The target was cyclic pyranopterin monophosphate synthase from Cupriavidus pinatubonensis.

Target sequence: MTQLTHFDTAGQAHMVDVGDKASTHRVAVATGTITMLPDTFALVRDGNAKKGDVLGIARVAAIMATKRTADLIPLCHPIGLTKVAVDFALDEAGSSITCTVRTETRGQTGVEMEALTGVQVALLTIYDMCKAVDRGMVMGNVKLLEKHGGKSGDWVSTPAG

Starting minibinder sequence: MSDMEKIYYEMLEALQRMIDLLRRAIRSNKRRLEANGPGGDPELAAELRDAIEQNQFELAGVLRLKRVVQAELDKQIVIDAAAAQ

Modelled complex:
Amino acid sequence: MTQLTHFDTAGQAHMVDVGDKASTHRVAVATGTITMLPDTFALVRDGNAKKGDVLGIARVAAIMATKRTADLIPLCHPIGLTKVAVDFALDEAGSSITCTVRTETRGQTGVEMEALTGVQVALLTIYDMCKAVDRGMVMGNVKLLEKHGGKSGDWVSTPAG
Amino acid sequence: MSDMEKIYYEMLEALQRMIDLLRRAIRSNKRRLEANGPGGDPELAAELRDAIEQNQFELAGVLRLKRVVQAELDKQIVIDAAAAQ
Repeated sequence: MTQLTHFDTAGQAHMVDVGDKASTHRVAVATGTITMLPDTFALVRDGNAKKGDVLGIARVAAIMATKRTADLIPLCHPIGLTKVAVDFALDEAGSSITCTVRTETRGQTGVEMEALTGVQVALLTIYDMCKAVDRGMVMGNVKLLEKHGGKSGDWVSTPAG
Repeated sequence: MSDMEKIYYEMLEALQRMIDLLRRAIRSNKRRLEANGPGGDPELAAELRDAIEQNQFELAGVLRLKRVVQAELDKQIVIDAAAAQ
């Protein structure tokens, strides 16, 4: 039977572990998709092969966003991330690009918000760089896929989604 | 070297490739504008001036981001050095 330790709604931003009894490895994975016209998709796809591309810049922006999450989301605590990975999957049939962000830390707080923020900023960066040729791009389907570690344990999204 | 320090180096490399690409594009379009000359095609001249201006704005943005990433790398180097002691 799991024992609840402490809740303090006024102190969520001030939760302090007086002694480090256990820092756990914590992982989160989030995803999101931007859909565009076929001609816009081709520009992104072809530029990706040339190493000065939209996706390279979106990756940089996403990584920086994961580190700045506490500046943007008021109730998030500053977190020292130990690893960030950003991957893009290109779907030519759907003219869409799916961003997946994995964040990791060793600490007391989960990193779901960092992964989600990274995804959102990656999609925004793709939009910004391509908007001159495609203002109708749709960013959507942003969600958490997995989280690991912490008291609440592991969670994996349902595949039917 | 920590995973975060390595990531920052990779980010700086990606930003530098974009800087180099933008600088090459600006130089190329300036040469094309000069070759078009005062008696050349005014529509092409306007297009080239617009492209140069757009690339210059983009270059300024990438240079700003490179400075931010460099500052984050410098901080990470200190963190990693302290962790190694």

All structures were computed, and every effect on binding is a prediction drawn from them rather than a measurement.

The first variant combined Met18Asn with Phe57Glu and was superior to the starting design by the score, becoming the incumbent. On the binder's first helix, Met18 had lain against target Gly52, Asp53 and Ile57, of which asparagine retained only Ile57. Binder position 57, on the second helix, made no stable contact in either form. Elsewhere, binder Ile7 reached target Lys83, and binder Asn55 gained a hydrogen bond to the backbone of target Lys50. A polar amide may have suited the target's loop better than methionine, although neither substitution was tested alone.

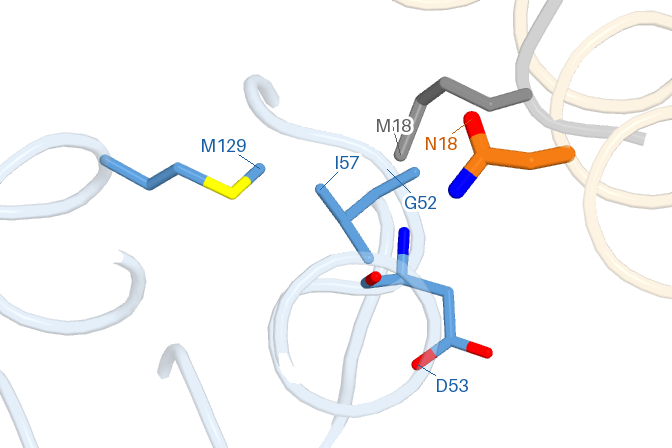
Met18Asn near target Gly52, Asp53 and Ile57, with the old side chain in gray, the new one in orange and target residues in blue. The close-ups each come from a single predicted structure, whose polar contacts are dashed; the description keeps to bonds found in a majority of the models.

Ile7Asp was predicted to diminish binding sharply and was dropped. The isoleucine had rested against target Ile63, Lys83 and Val84, whereas the variant could not be placed reliably on the target. Burying a carboxylate in this largely nonpolar patch was probably too costly.

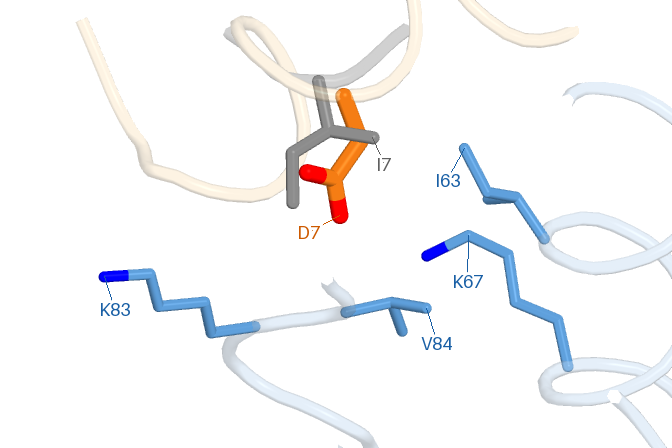
Ile7Asp with target Ile63, Lys67, Lys83 and Val84.

Asn55Gly left predicted binding essentially unchanged, and the incumbent stood. The hydrogen bond to the backbone of target Lys50 disappeared, as did the contact between binder Ile7 and target Lys83, suggesting that neither was essential.

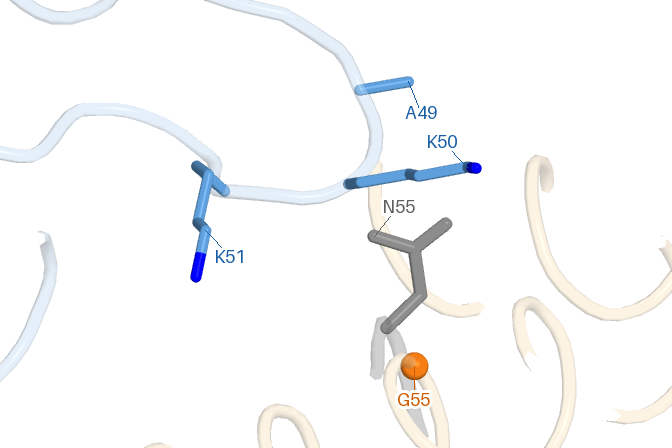
Asn55Gly beside target Ala49, Lys50 and Lys51.

The Val69Leu variant was inferior by the score and was not retained. Valine on the second helix had touched target Met64, but with leucine no dependable binding orientation emerged. The longer side chain may have fitted poorly against the target helix.

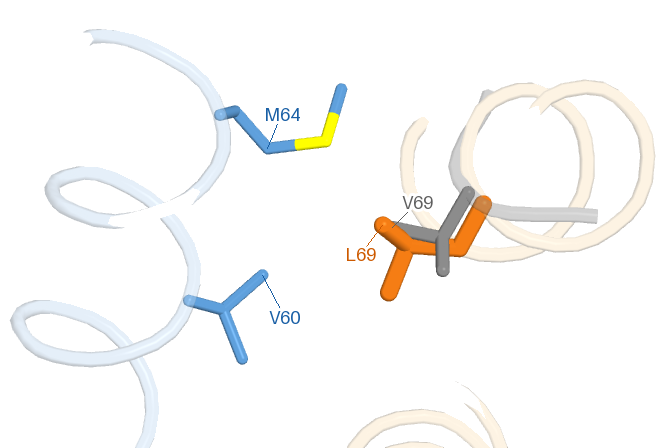
Val69Leu opposite target Val60 and Met64.

A large boost in binding was predicted for Glu58Gly, which entered the incumbent. The second-helix glutamate had leaned on target Lys51, which glycine only grazed. Meanwhile, binder Asn18 gained contact with target Asp53, and binder Leu22 with target Lys51 and Gly52. Although a glutamate beside a lysine might appear favorable, removing its bulk plausibly allowed this target loop to settle against the first helix.

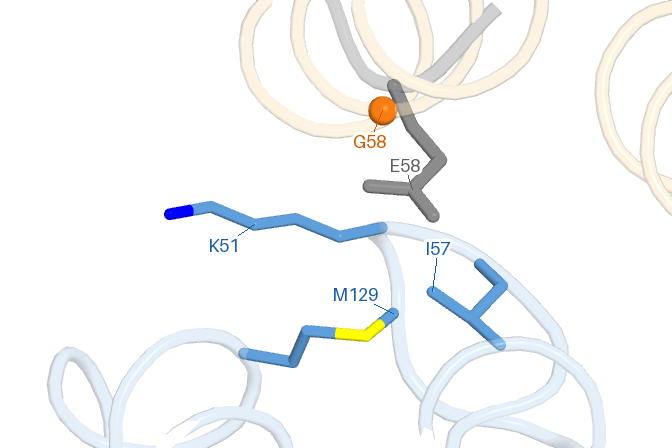
Glu58Gly with target Lys51, Ile57 and Met129.

Val69Leu, repeated on the new incumbent, was again predicted to diminish binding, so valine stayed. Leucine preserved the contact with target Met64, but that methionine lost binder Met11 as a partner and met binder Leu65 instead. The extra bulk thus seemed to disturb the neighboring hydrophobic packing.

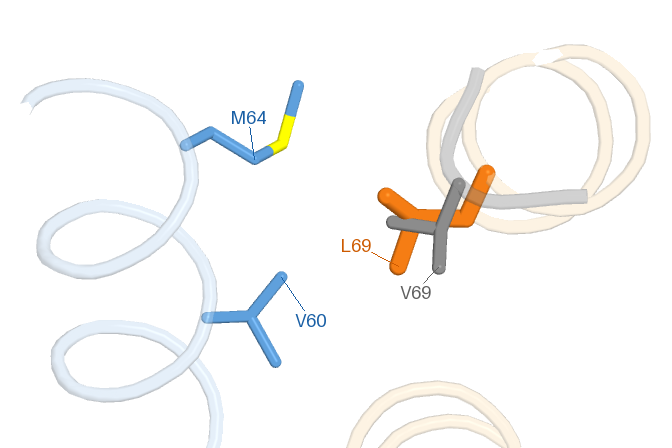
Val69Leu in the Gly58 background, with target Val60 and Met64.

Together, Ile7Met and Asn18Ile were far inferior by the score and were discarded. Methionine kept target Ile63 and Val84 but lost Lys83. Isoleucine remained against target Asp53 and Ile57, yet its side chain could not supply the hydrogen bond that Asn18 had by then formed with the Asp53 backbone. Binder Tyr8 gained a hydrogen bond to target Lys67, while binder Ala51 and Val69 parted from target Lys50 and Met64, respectively. An unsatisfied backbone group was one plausible cause, though the two substitutions were not separated.

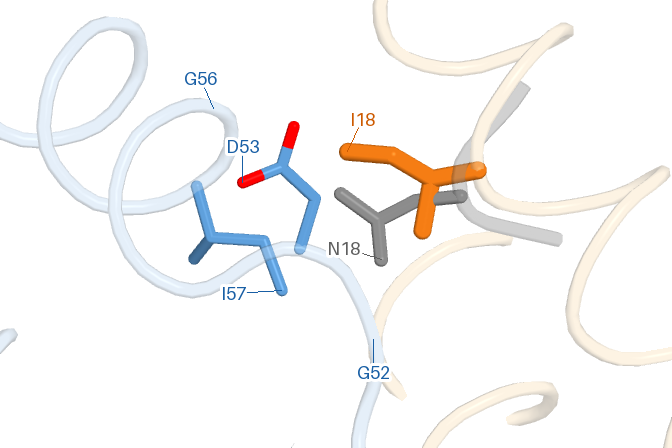
Asn18Ile among target Gly52, Asp53, Gly56 and Ile57.

Val62Ser was predicted to boost binding and was carried forward. This second-helix valine had pressed against target Ile57, which serine scarcely reached. Packing was also lost between binder Asn18 and target Asp53, and between binder Met4 and target Lys67. These losses did not explain the improvement, although a smaller residue had likewise been favored one turn away, at binder position 58.

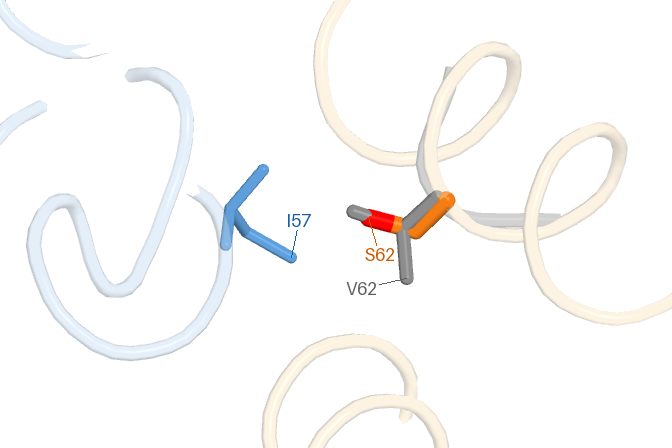
Val62Ser next to target Ile57.

Pairing Ile7Tyr with Asn55Glu gave a variant far inferior by the score, and it was set aside. In the incumbent, Ile7 had contacted target Ile63 and Val84, and Asn55 had bonded to the backbone of target Lys50; the variant had no trustworthy arrangement to compare. The aromatic ring may have been too large, or the glutamate ill suited to the loop backbone, or both.

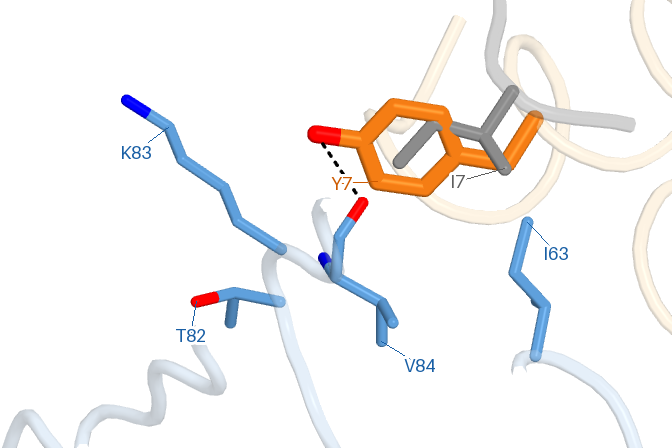
Ile7Tyr with target Ile63, Thr82, Lys83 and Val84.

Ile7Thr with Ala71Arg was about level with the incumbent by the score and was not adopted. Threonine held target Ile63 but gave up Val84, while neither residue at binder position 71 engaged the target consistently. Being uncharged and β-branched like isoleucine, threonine may have preserved enough of the fit.

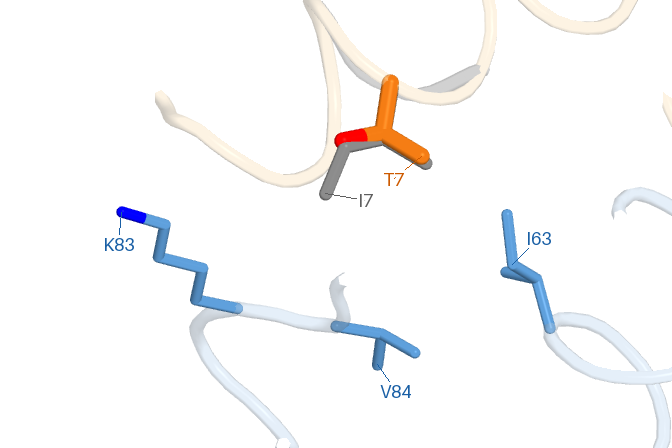
Ile7Thr facing target Ile63, Lys83 and Val84.

Ala14Thr and Ala25Arg were jointly predicted to boost binding, and both were kept. Neither first-helix alanine had made a lasting contact. Threonine now lay against target Gly56, where the absence of a side chain leaves room on the helix, and arginine formed hydrogen bonds to the backbone of target Gly47 and Ala49. Either addition, or both, could have accounted for the gain.

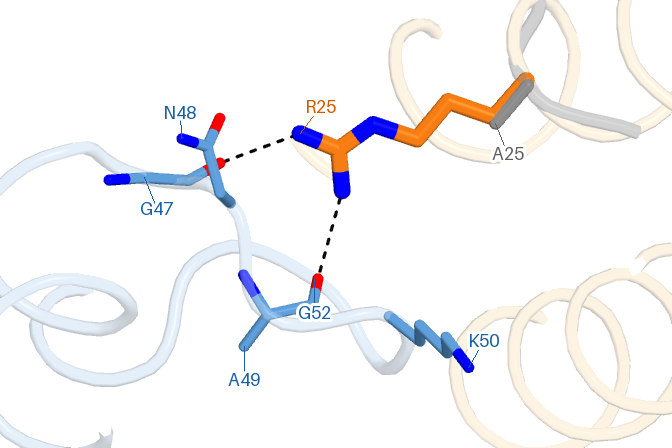
Ala25Arg beside target Gly47, Asn48, Ala49 and Lys50.

For Met11Arg with Asn18Lys, the prediction was greatly diminished binding, and the incumbent remained. Met11 had occupied the hydrophobic surface of target Val60, Ile63 and Met64, while Asn18 had bonded to the backbone of target Asp53 and touched Ile57. The variant's placement was too uncertain to assign contacts. Introducing charge onto that surface and replacing the short amide were both credible causes.

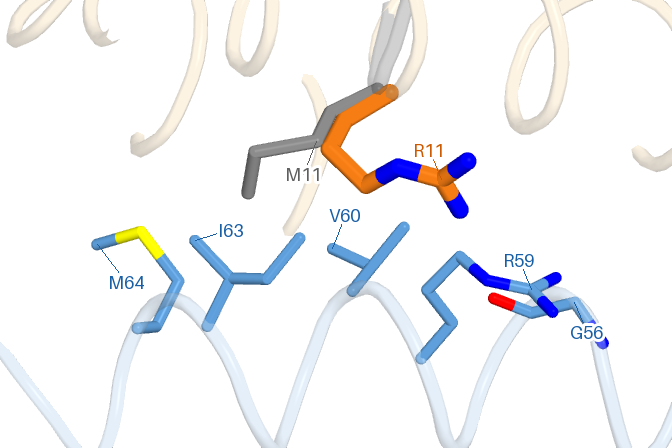
Met11Arg, with the variant laid onto the earlier design's pose, near target Val60, Ile63 and Met64.

Ile7Thr returned alongside Tyr8Ile, and this variant, superior by the score, became the incumbent. Threonine kept only Ile63 of the target's Ile63, Lys83 and Val84. Tyr8 had lain against target Lys67, whereas Ile8 had no persistent partner. Binder Glu72 now met Lys67 in a salt bridge, and binder Met4 gained contact with target Val84. Because Ile7Thr had brought no gain in its earlier pairing, removal of the tyrosine may have helped by freeing the lysine, but Tyr8Ile was never tested alone.

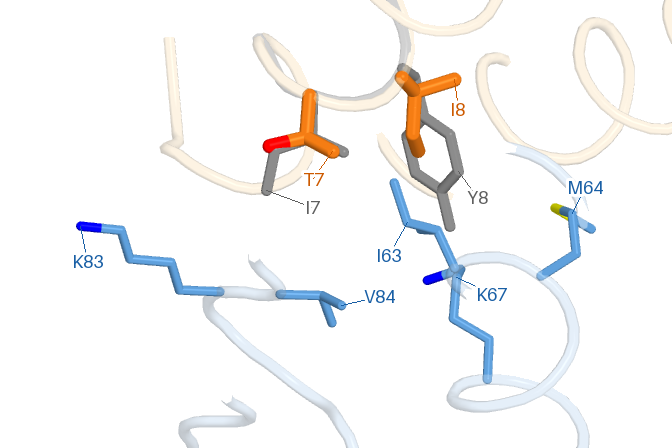
Ile7Thr and Tyr8Ile with target Ile63, Lys67, Lys83 and Val84.

Glu34Ala made no appreciable difference to the score and was not kept. This first-helix position lay away from the target, and neither side chain formed a regular contact.

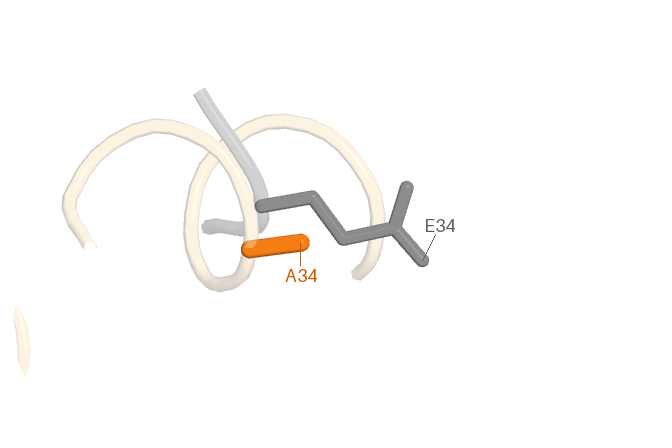
Glu34Ala, with no target residue near enough to be drawn.

With Asp3Trp, predicted binding was similarly unaltered, and aspartate was retained. Both residues, near the start of the first helix, touched target Lys83, which suggested that this peripheral contact depended little on charge or size.

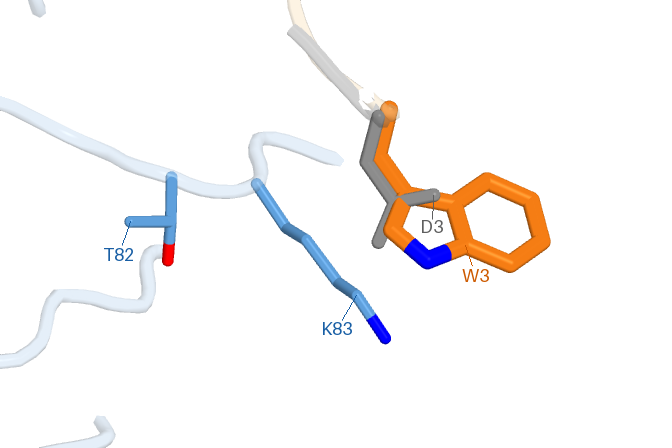
Asp3Trp beside target Thr82 and Lys83.

The best design overall carried Ile7Thr, Tyr8Ile, Ala14Thr, Met18Asn, Ala25Arg, Phe57Glu, Glu58Gly and Val62Ser. It was far superior to the starting design by the score, and its interface was modeled with confidence.

Final sequence: MSDMEKTIYEMLETLQRNIDLLRRRIRSNKRRLEANGPGGDPELAAELRDAIEQNQEGLAGSLRLKRVVQAELDKQIVIDAAAAQ

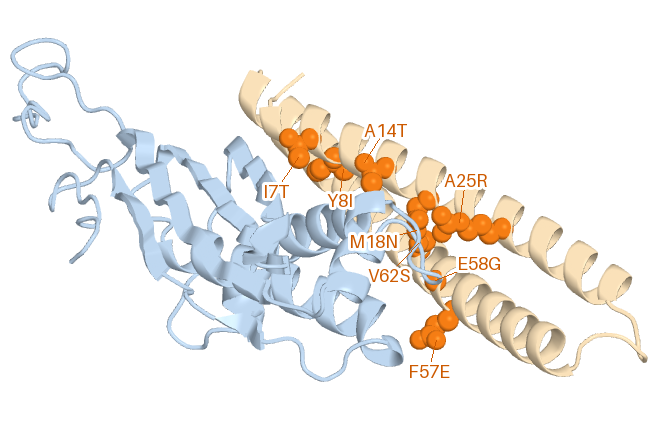
The final complex, with the target in pale blue, the binder in pale orange and side chains that differ from the start as orange spheres.

Taken together, the predictions favored a hydrophobic center flanked by polar contacts. Binder Met11, Leu15, Leu65 and Val69 covered the target helix at Val60, Ile63 and Met64, supported by small, uncharged threonines at positions 7 and 14. Binder Met4 lay along target Leu81 to Val84 and shared a backbone hydrogen bond with Thr82. The target loop from Gly47 to Asp53 appeared to prefer side chains able to bond to its backbone, notably binder Asn18 and Arg25, with Leu22 packed alongside and small residues at binder positions 58 and 62. At the margins, binder Asp50, Glu57 and Glu72 formed salt bridges with target Lys50, Lys51 and Lys67, respectively, although their individual contributions were not established. The predictions disfavored aspartate at binder position 7 and leucine at 69. On the weaker evidence of paired substitutions, they also argued against methionine or tyrosine at 7, arginine at 11, isoleucine or lysine at 18, and glutamate at 55.